# Mutations at the interface of a minibinder and a pentatricopeptide repeat protein

The target was a pentatricopeptide repeat-containing protein from Rubus argutus, possibly a single domain of it. The site lay on helices and adjoining loops near its N-terminus, where hydrophobic side chains were bordered by polar and charged ones.

Target sequence: MKDLDCKANTVTYNVLMQMFAESKSTDMVLKLKKEMDENEVEPNGNTYKVLISMYCAMGHWNNAYKFCREMIEEKCLKPSMPVYEMVLKQLRKAGQLRKHEELVETMVDRGFATRPLAV

Starting binder sequence: MSKRERELKKVVKIIERLISKKRKRNKKEDKVIKAKVYKALIKLSIEQLRSIKRVLIRIERKLKKK

The binder had 66 residues and three helices. Helix 1 lay against target Met19, Phe20, Ser23 and Met28, helix 2 met Met19, and helix 3 ran from Cys6 across Leu16 to Glu35. At each step, a script mutated the best design so far, termed the reference. All structures and binding outcomes described here were computed, and none was measured.

## Helix 2 at the rim and the far end of helix 3

Step 1 introduced K36T in helix 2, where the lysine had only grazed target Glu22. Predicted binding became stronger, and the variant became the reference. Thr36 packed against Glu22, while binder Ser51 gained a hydrogen bond to target Thr12. A short, branched side chain may have settled against this rim more readily than a flexible lysine.

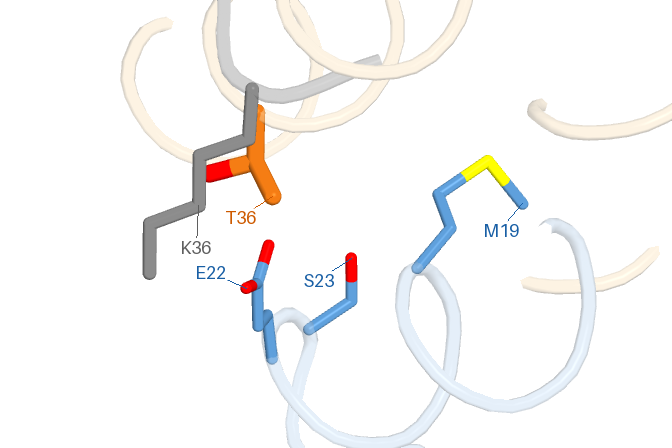
K36T is shown with target Met19, Glu22 and Ser23, with the old side chain gray, the new one orange and target residues blue. Each close-up shows one of several predicted models, with close polar atoms joined by dashes; some don't hold up in repeat predictions, and the text doesn't count them.

Step 2 made I59F in helix 3, replacing an isoleucine that rested on target Leu32 and Glu35. The variant was predicted to bind more weakly and was dropped. The ring additionally reached target Met28 and Lys31, but binder Arg58 stopped packing against Glu35. In this background, accommodating the ring may have disturbed its neighbor.

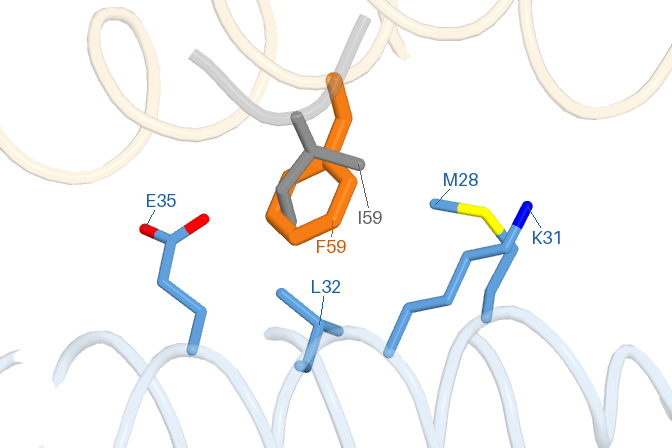
I59F is shown with target Met28, Lys31, Leu32 and Glu35.

Step 3 combined I15M and R58Y. Binder Ile15 had contacted target Met19 and Phe20, while Arg58 had formed a hydrogen bond to target Tyr13 and a salt bridge to Glu35. Predicted binding was essentially unchanged, so the reference stood. Methionine kept the isoleucine's partners, and tyrosine lay against Glu35 without the arginine's polar bonds. Those bonds may have been dispensable, or the mutations may have offset each other.

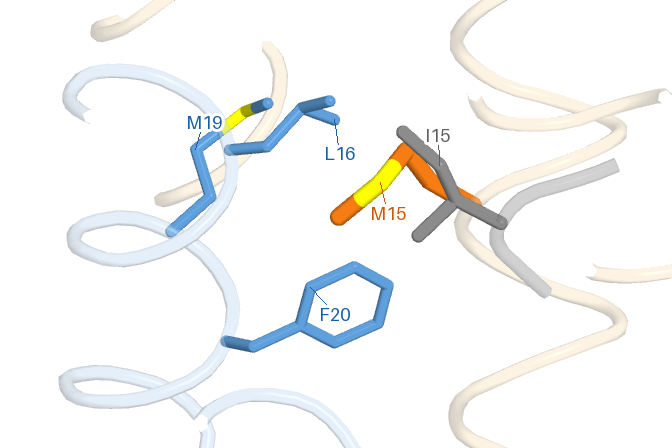
I15M is shown with target Leu16, Met19 and Phe20.

## The middle of helix 3 and the face of helix 1

In step 4, V55T and I59T replaced the valine on target Tyr13 and Leu16 and the isoleucine on Leu32 and Glu35. Predicted binding was far weaker, and both were discarded. The binder shifted, leaving its Thr55 just brushing target Glu22 and its Thr59 without a stable partner. Threonine keeps a branched shape but adds a hydroxyl, which was probably costly to bury on this largely nonpolar surface.

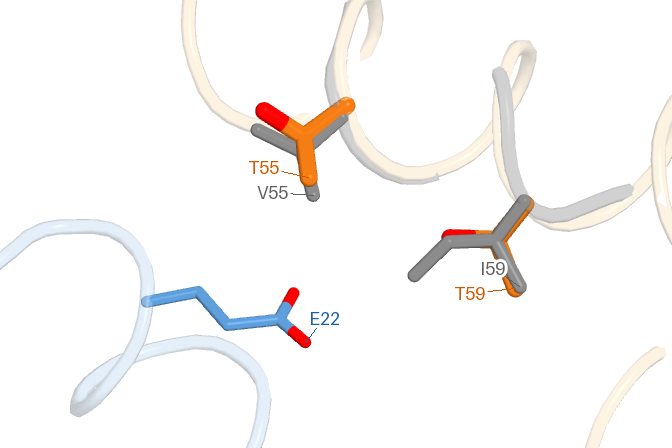
V55T and I59T are shown with target Glu22, the old binder superimposed on the new pose.

Step 5 paired R54P with V55E. Binder Arg54 had donated a hydrogen bond to the backbone of target Cys6, and Val55 had covered target Tyr13 and Leu16. The pair was rejected, with much weaker predicted binding. No reliable pose emerged from which to read contacts. Proline could have disrupted helix 3, and glutamate would have brought a charge to a hydrophobic patch.

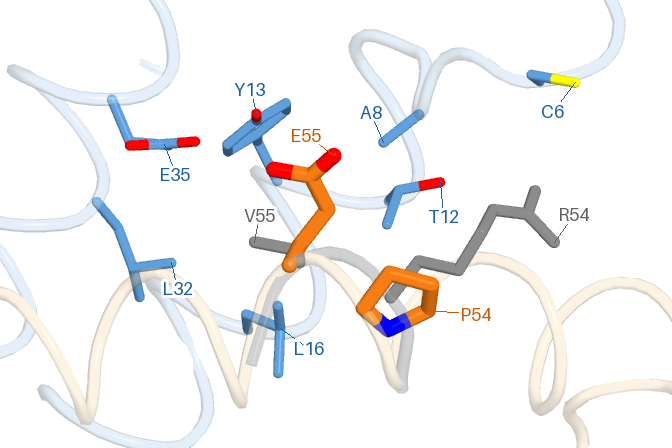
R54P and V55E are superimposed on the earlier pose, near target Cys6, Tyr13 and Leu16.

Step 6 introduced I15H, at the helix 1 contact with target Met19 and Phe20, and K39R, at a helix 2 position with no lasting target contact. Together they strengthened predicted binding and were carried forward. His15 retained both packing partners and added a hydrogen bond to the Met19 backbone, whereas Arg39 stayed out of the interface. Binder Leu44 and Ile52 gained contact with target Val15, although some packing elsewhere was lost. The hydrogen bond was a plausible cause, but neither mutation was tested alone.

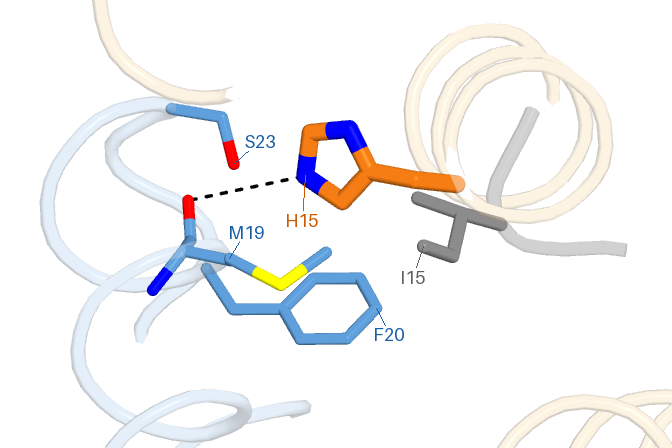
I15H is shown with target Met19, Phe20 and Ser23.

In step 7, I52V shortened a helix 3 side chain lying on target Thr12, Val15 and Leu16. Little changed in predicted binding, and isoleucine was retained. Valine reached the same residues, suggesting that the extra carbon mattered little. A salt bridge from binder Lys22 to target Asp27 disappeared without evident cost.

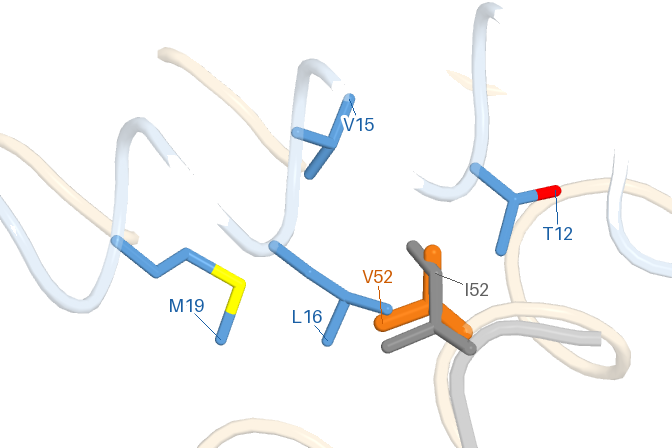
I52V is shown with target Thr12, Val15, Leu16 and Met19.

## The length of helix 3 and the adjoining rim

Step 8 combined S51A with I59F. In the reference, the serine had hydrogen-bonded to target Thr12, and the isoleucine had touched Met28 and Leu32. Predicted binding was stronger, making this variant the new reference. Ala51 only skimmed target Cys6, Lys7 and Thr12, while Phe59 spread over target Met28, Lys31, Leu32 and Glu35. The ring had made the same contacts in step 2, so these alone did not explain the gain. Either S51A supplied it, or the ring's value depended on the other mutations now present.

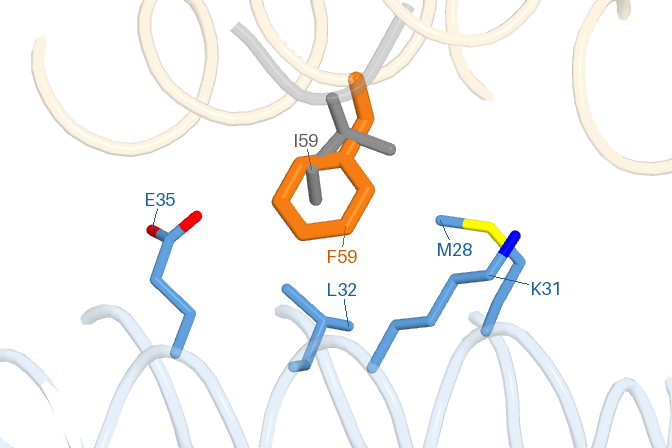
I59F is shown beside target Met28, Lys31, Leu32 and Glu35.

Step 9 made I33V and L56F, changing a helix 2 contact with target Glu22 and Ser23 and a helix 3 contact with Leu16 and Phe20. Much weaker predicted binding followed, and neither was kept. Val33 held only Ser23, Phe56 added target Met19, and binder Ile52 lost target Thr12. The rigid ring may have crowded the center of the interface, although the loss at the rim could also have contributed.

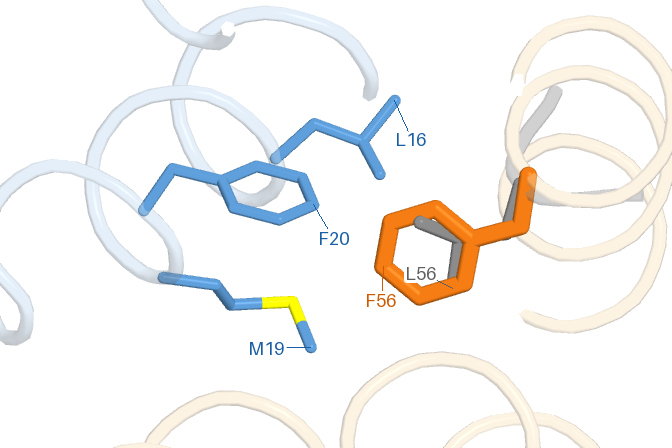
L56F is shown with target Leu16, Met19 and Phe20.

Step 10 introduced H15F and V55I. The histidine had packed against target Met19 and Phe20 and bonded to the Met19 backbone, and the valine had rested on Leu16. Predicted binding weakened, leaving the reference in place. Phe15 preserved the packing but could not form the hydrogen bond, while Ile55 added target Tyr13. This was consistent with a useful polar contact at binder position 15, though extra bulk at 55 was not excluded as the cause.

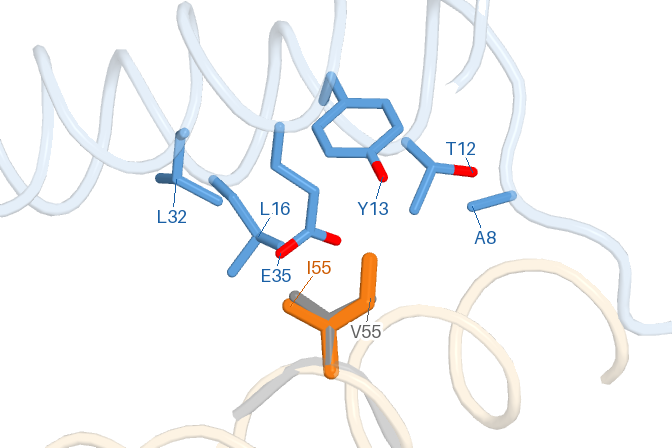
V55I is shown with target residues including Thr12, Tyr13 and Leu16.

In step 11, I33R replaced the isoleucine on target Glu22 and Ser23, and A51W replaced the alanine lightly touching Cys6, Lys7 and Thr12. The variant had weaker predicted binding and was set aside. Arg33 kept Glu22, and Trp51 covered target Ala8, Thr12, Tyr13 and Leu16. However, the pose moved: binder His15 exchanged its backbone hydrogen bond for one to Glu22, and both His15 and Leu18 left target Phe20. Making room for tryptophan probably displaced helix 1.

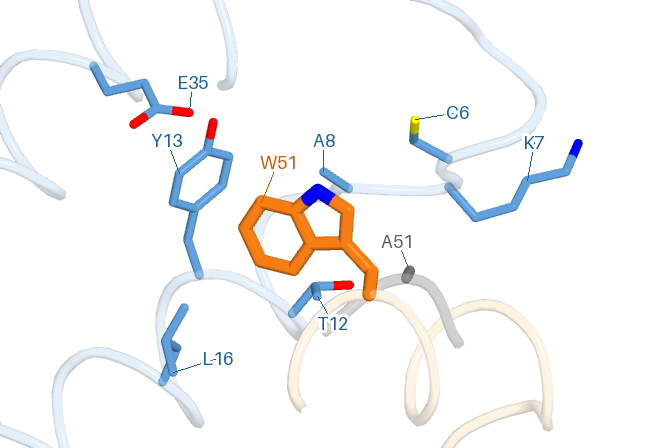
A51W is shown with target residues including Ala8, Thr12, Tyr13 and Leu16.

## Helices 1 and 2 around target Met19 and Phe20

Step 12 paired L18Y with L41F. Binder Leu18 had lain on target Phe20, and Leu41 had made only glancing contact with target Val15 and Met19. Binding was predicted to be far weaker, and the pair was dropped. Tyr18 extended to target Met28 and Phe41 met target Met19, but binder His15 lost its hydrogen bond and Ile19 lost target Phe20 and Ser23. The larger rings appeared to gain contact at their neighbors' expense.

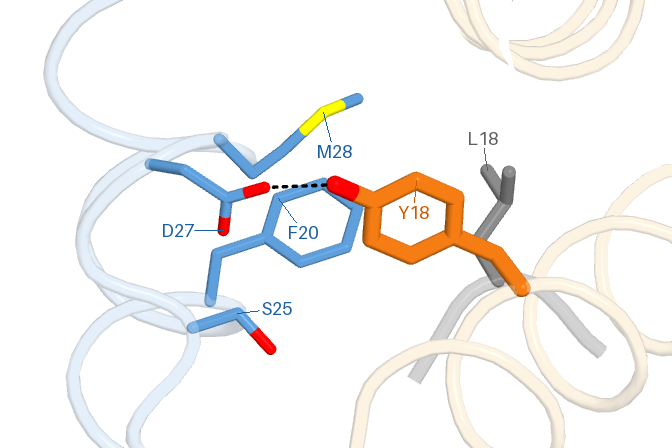
L18Y is shown with target Phe20, Ser25, Asp27 and Met28.

Step 13 applied L18F and L41G to the same leucines, one on target Phe20 and the other near Val15 and Met19. This variant was also discarded for much weaker predicted binding. Phe18 touched target Phe20 and Met28, while Gly41 had no persistent contact. Glycine may have destabilized helix 2 or the binder's core. Both steps had placed a ring at 18 and removed Leu41, so the positions' effects could not be separated.

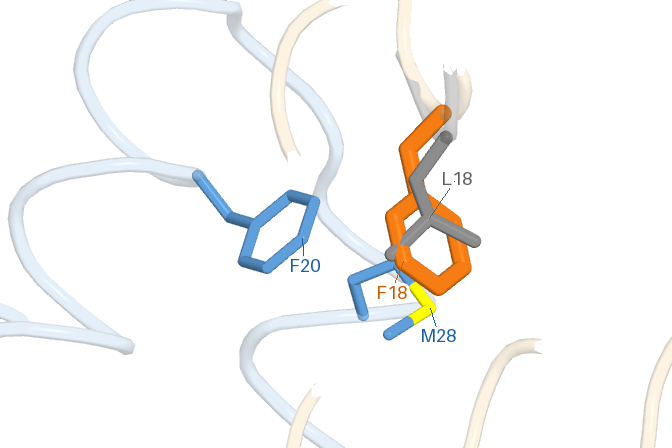
L18F is shown with target Phe20 and Met28.

Step 14 made A40N in helix 2, where alanine had scarcely reached target Gln18. Predicted binding stayed about level, and the mutation was not adopted. Asn40 packed against target Met19 and hydrogen-bonded to Glu22, and binder His15 gained a bond to target Ser23, but binder Ile33 lost Glu22. The new bonds may have done little more than replace bonds to water.

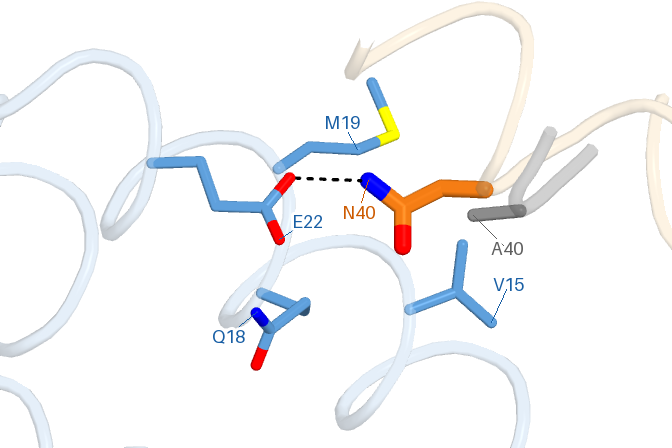
A40N is shown with target Val15, Gln18, Met19 and Glu22.

## The hydrophobic face of helix 3 and its borders

Step 15 introduced I33L, at the contact with target Glu22 and Ser23, and L56M, at the contact with Leu16 and Phe20. Predicted binding was comparable, so the reference remained. Leu33 kept its partners, and Met56 held Leu16 while trading Phe20 for target Met19. Flexible methionine seemed easier to accommodate than the ring in step 9, although the accompanying mutations differed.

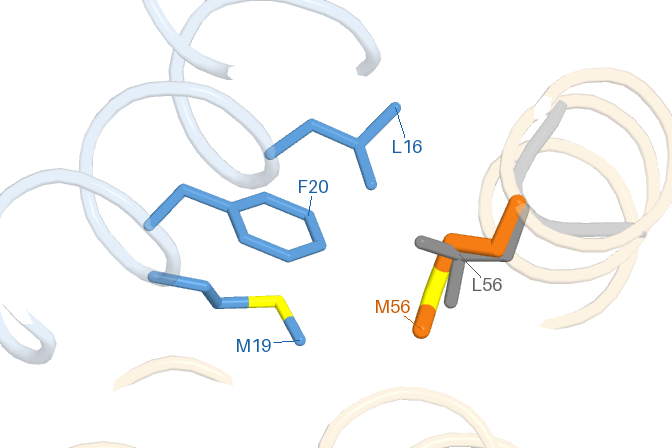
L56M is shown with target Leu16, Met19 and Phe20.

Step 16 tested I52V in the current reference, where the isoleucine still touched target Thr12, Val15 and Leu16. Again there was no appreciable change in predicted binding, and valine was not kept. Val52 lost Val15, and binder Ile19 lost target Ser23, suggesting that these contacts contributed little.

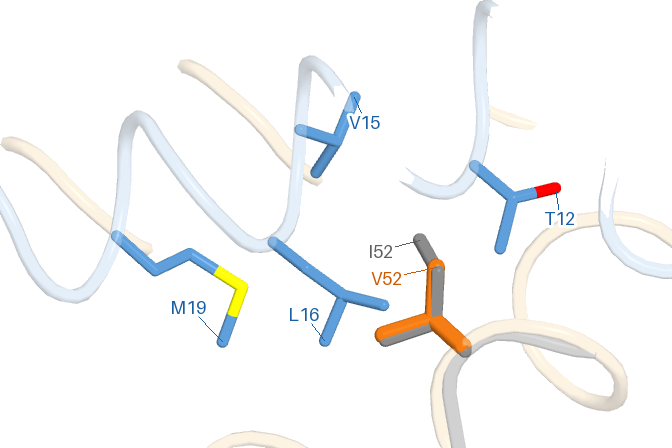
I52V is shown beside target Thr12, Val15, Leu16 and Met19.

Step 17 combined V32T with the reversion F59I. The helix 2 valine had grazed target Glu22, and the phenylalanine had spanned Met28, Lys31, Leu32 and Glu35. The result was weaker predicted binding, and the reference was retained. Thr32 had no regular partner, Ile59 reached only target Met28 and Leu32, and binder Arg23 approached the like-charged target Lys24. The ring may therefore have been useful in this background, though V32T confounded the comparison.

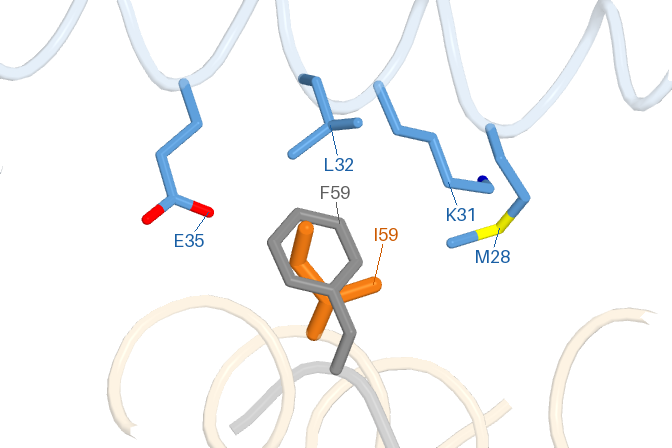
F59I is shown with target Met28, Lys31, Leu32 and Glu35.

In step 18, A51V and V55K replaced the alanine near target Cys6, Lys7 and Thr12 and the valine on Leu16. Predicted binding weakened greatly, and both were rejected. The binder adopted a different pose, with Val51 on target Met19 and Lys55 on target Val15. The cost of burying a charge probably disfavored the original arrangement, in keeping with steps 4 and 5.

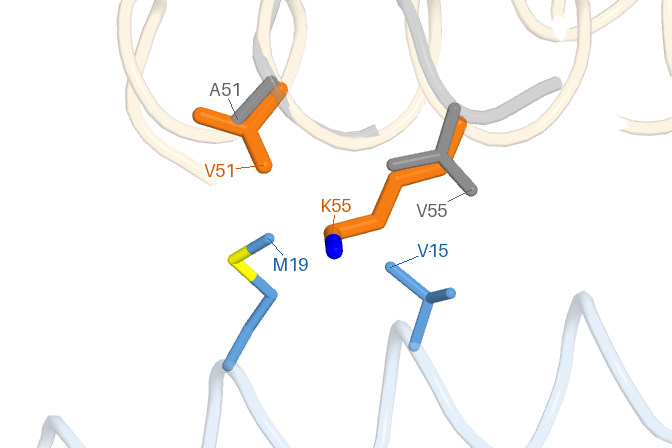
A51V and V55K are shown with target Val15 and Met19, the old binder superimposed on the new pose.

Step 19 made R54Q, replacing an arginine that lay against target Cys6 and hydrogen-bonded to its backbone. Predicted binding was much the same, and arginine stayed. Gln54 made only marginal contact with Cys6, implying that this peripheral hydrogen bond was not essential.

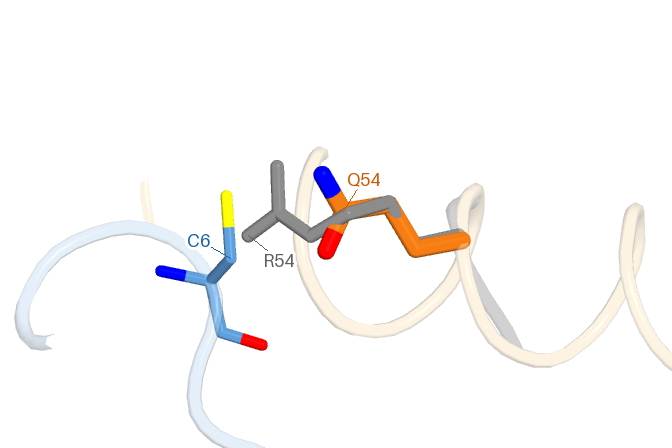
R54Q is shown with target Cys6.

## The interface as a whole

The best design was the one from step 8, carrying I15H, K36T, K39R, S51A and I59F. Its interface was modelled with confidence, and its predicted binding was far stronger than that of the starting design.

Final binder sequence: MSKRERELKKVVKIHERLISKKRKRNKKEDKVIKATVYRALIKLSIEQLRAIKRVLIRFERKLKKK

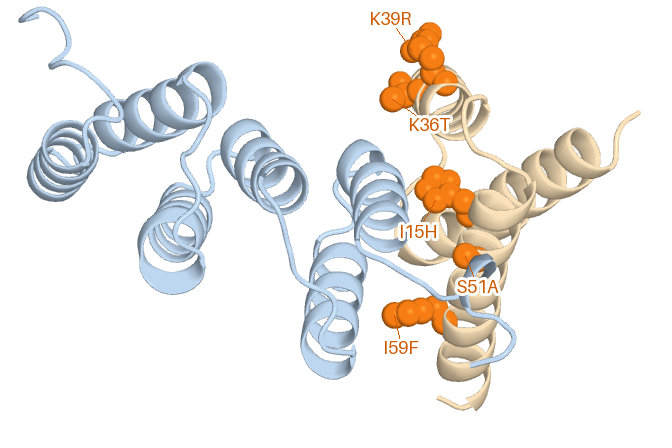
The final complex is shown with the target pale blue, the binder pale orange and side chains differing from the start as orange spheres.

The predictions favored a helix 3 face of moderately sized nonpolar residues over target Leu16: isoleucine or valine at binder position 52, valine at 55, and leucine or methionine at 56. Phenylalanine at 59, facing target Met28 and Leu32, was favored only in the later background that included Ala51. Around target Met19 and Phe20, the preferred binder combined aliphatic Leu18, Ile19 and Val37 with His15, which could both pack and bond to the backbone. Threonine at 36, against target Glu22, was the only gain isolated by a single mutation.

At the edges, binder Arg58 and Lys62 paired with target Glu35, but variants replacing Arg58 or Arg54 with tyrosine or glutamine, respectively, showed little predicted cost. The predictions disfavored variants with polar or charged residues at 55, aromatic rings at 18, 51 or 56, proline at 54, or replacements of Leu41, although all of these came from paired mutations. Overall, they favored preserving the fit of all three helices over enlarging the contacts of any one side chain.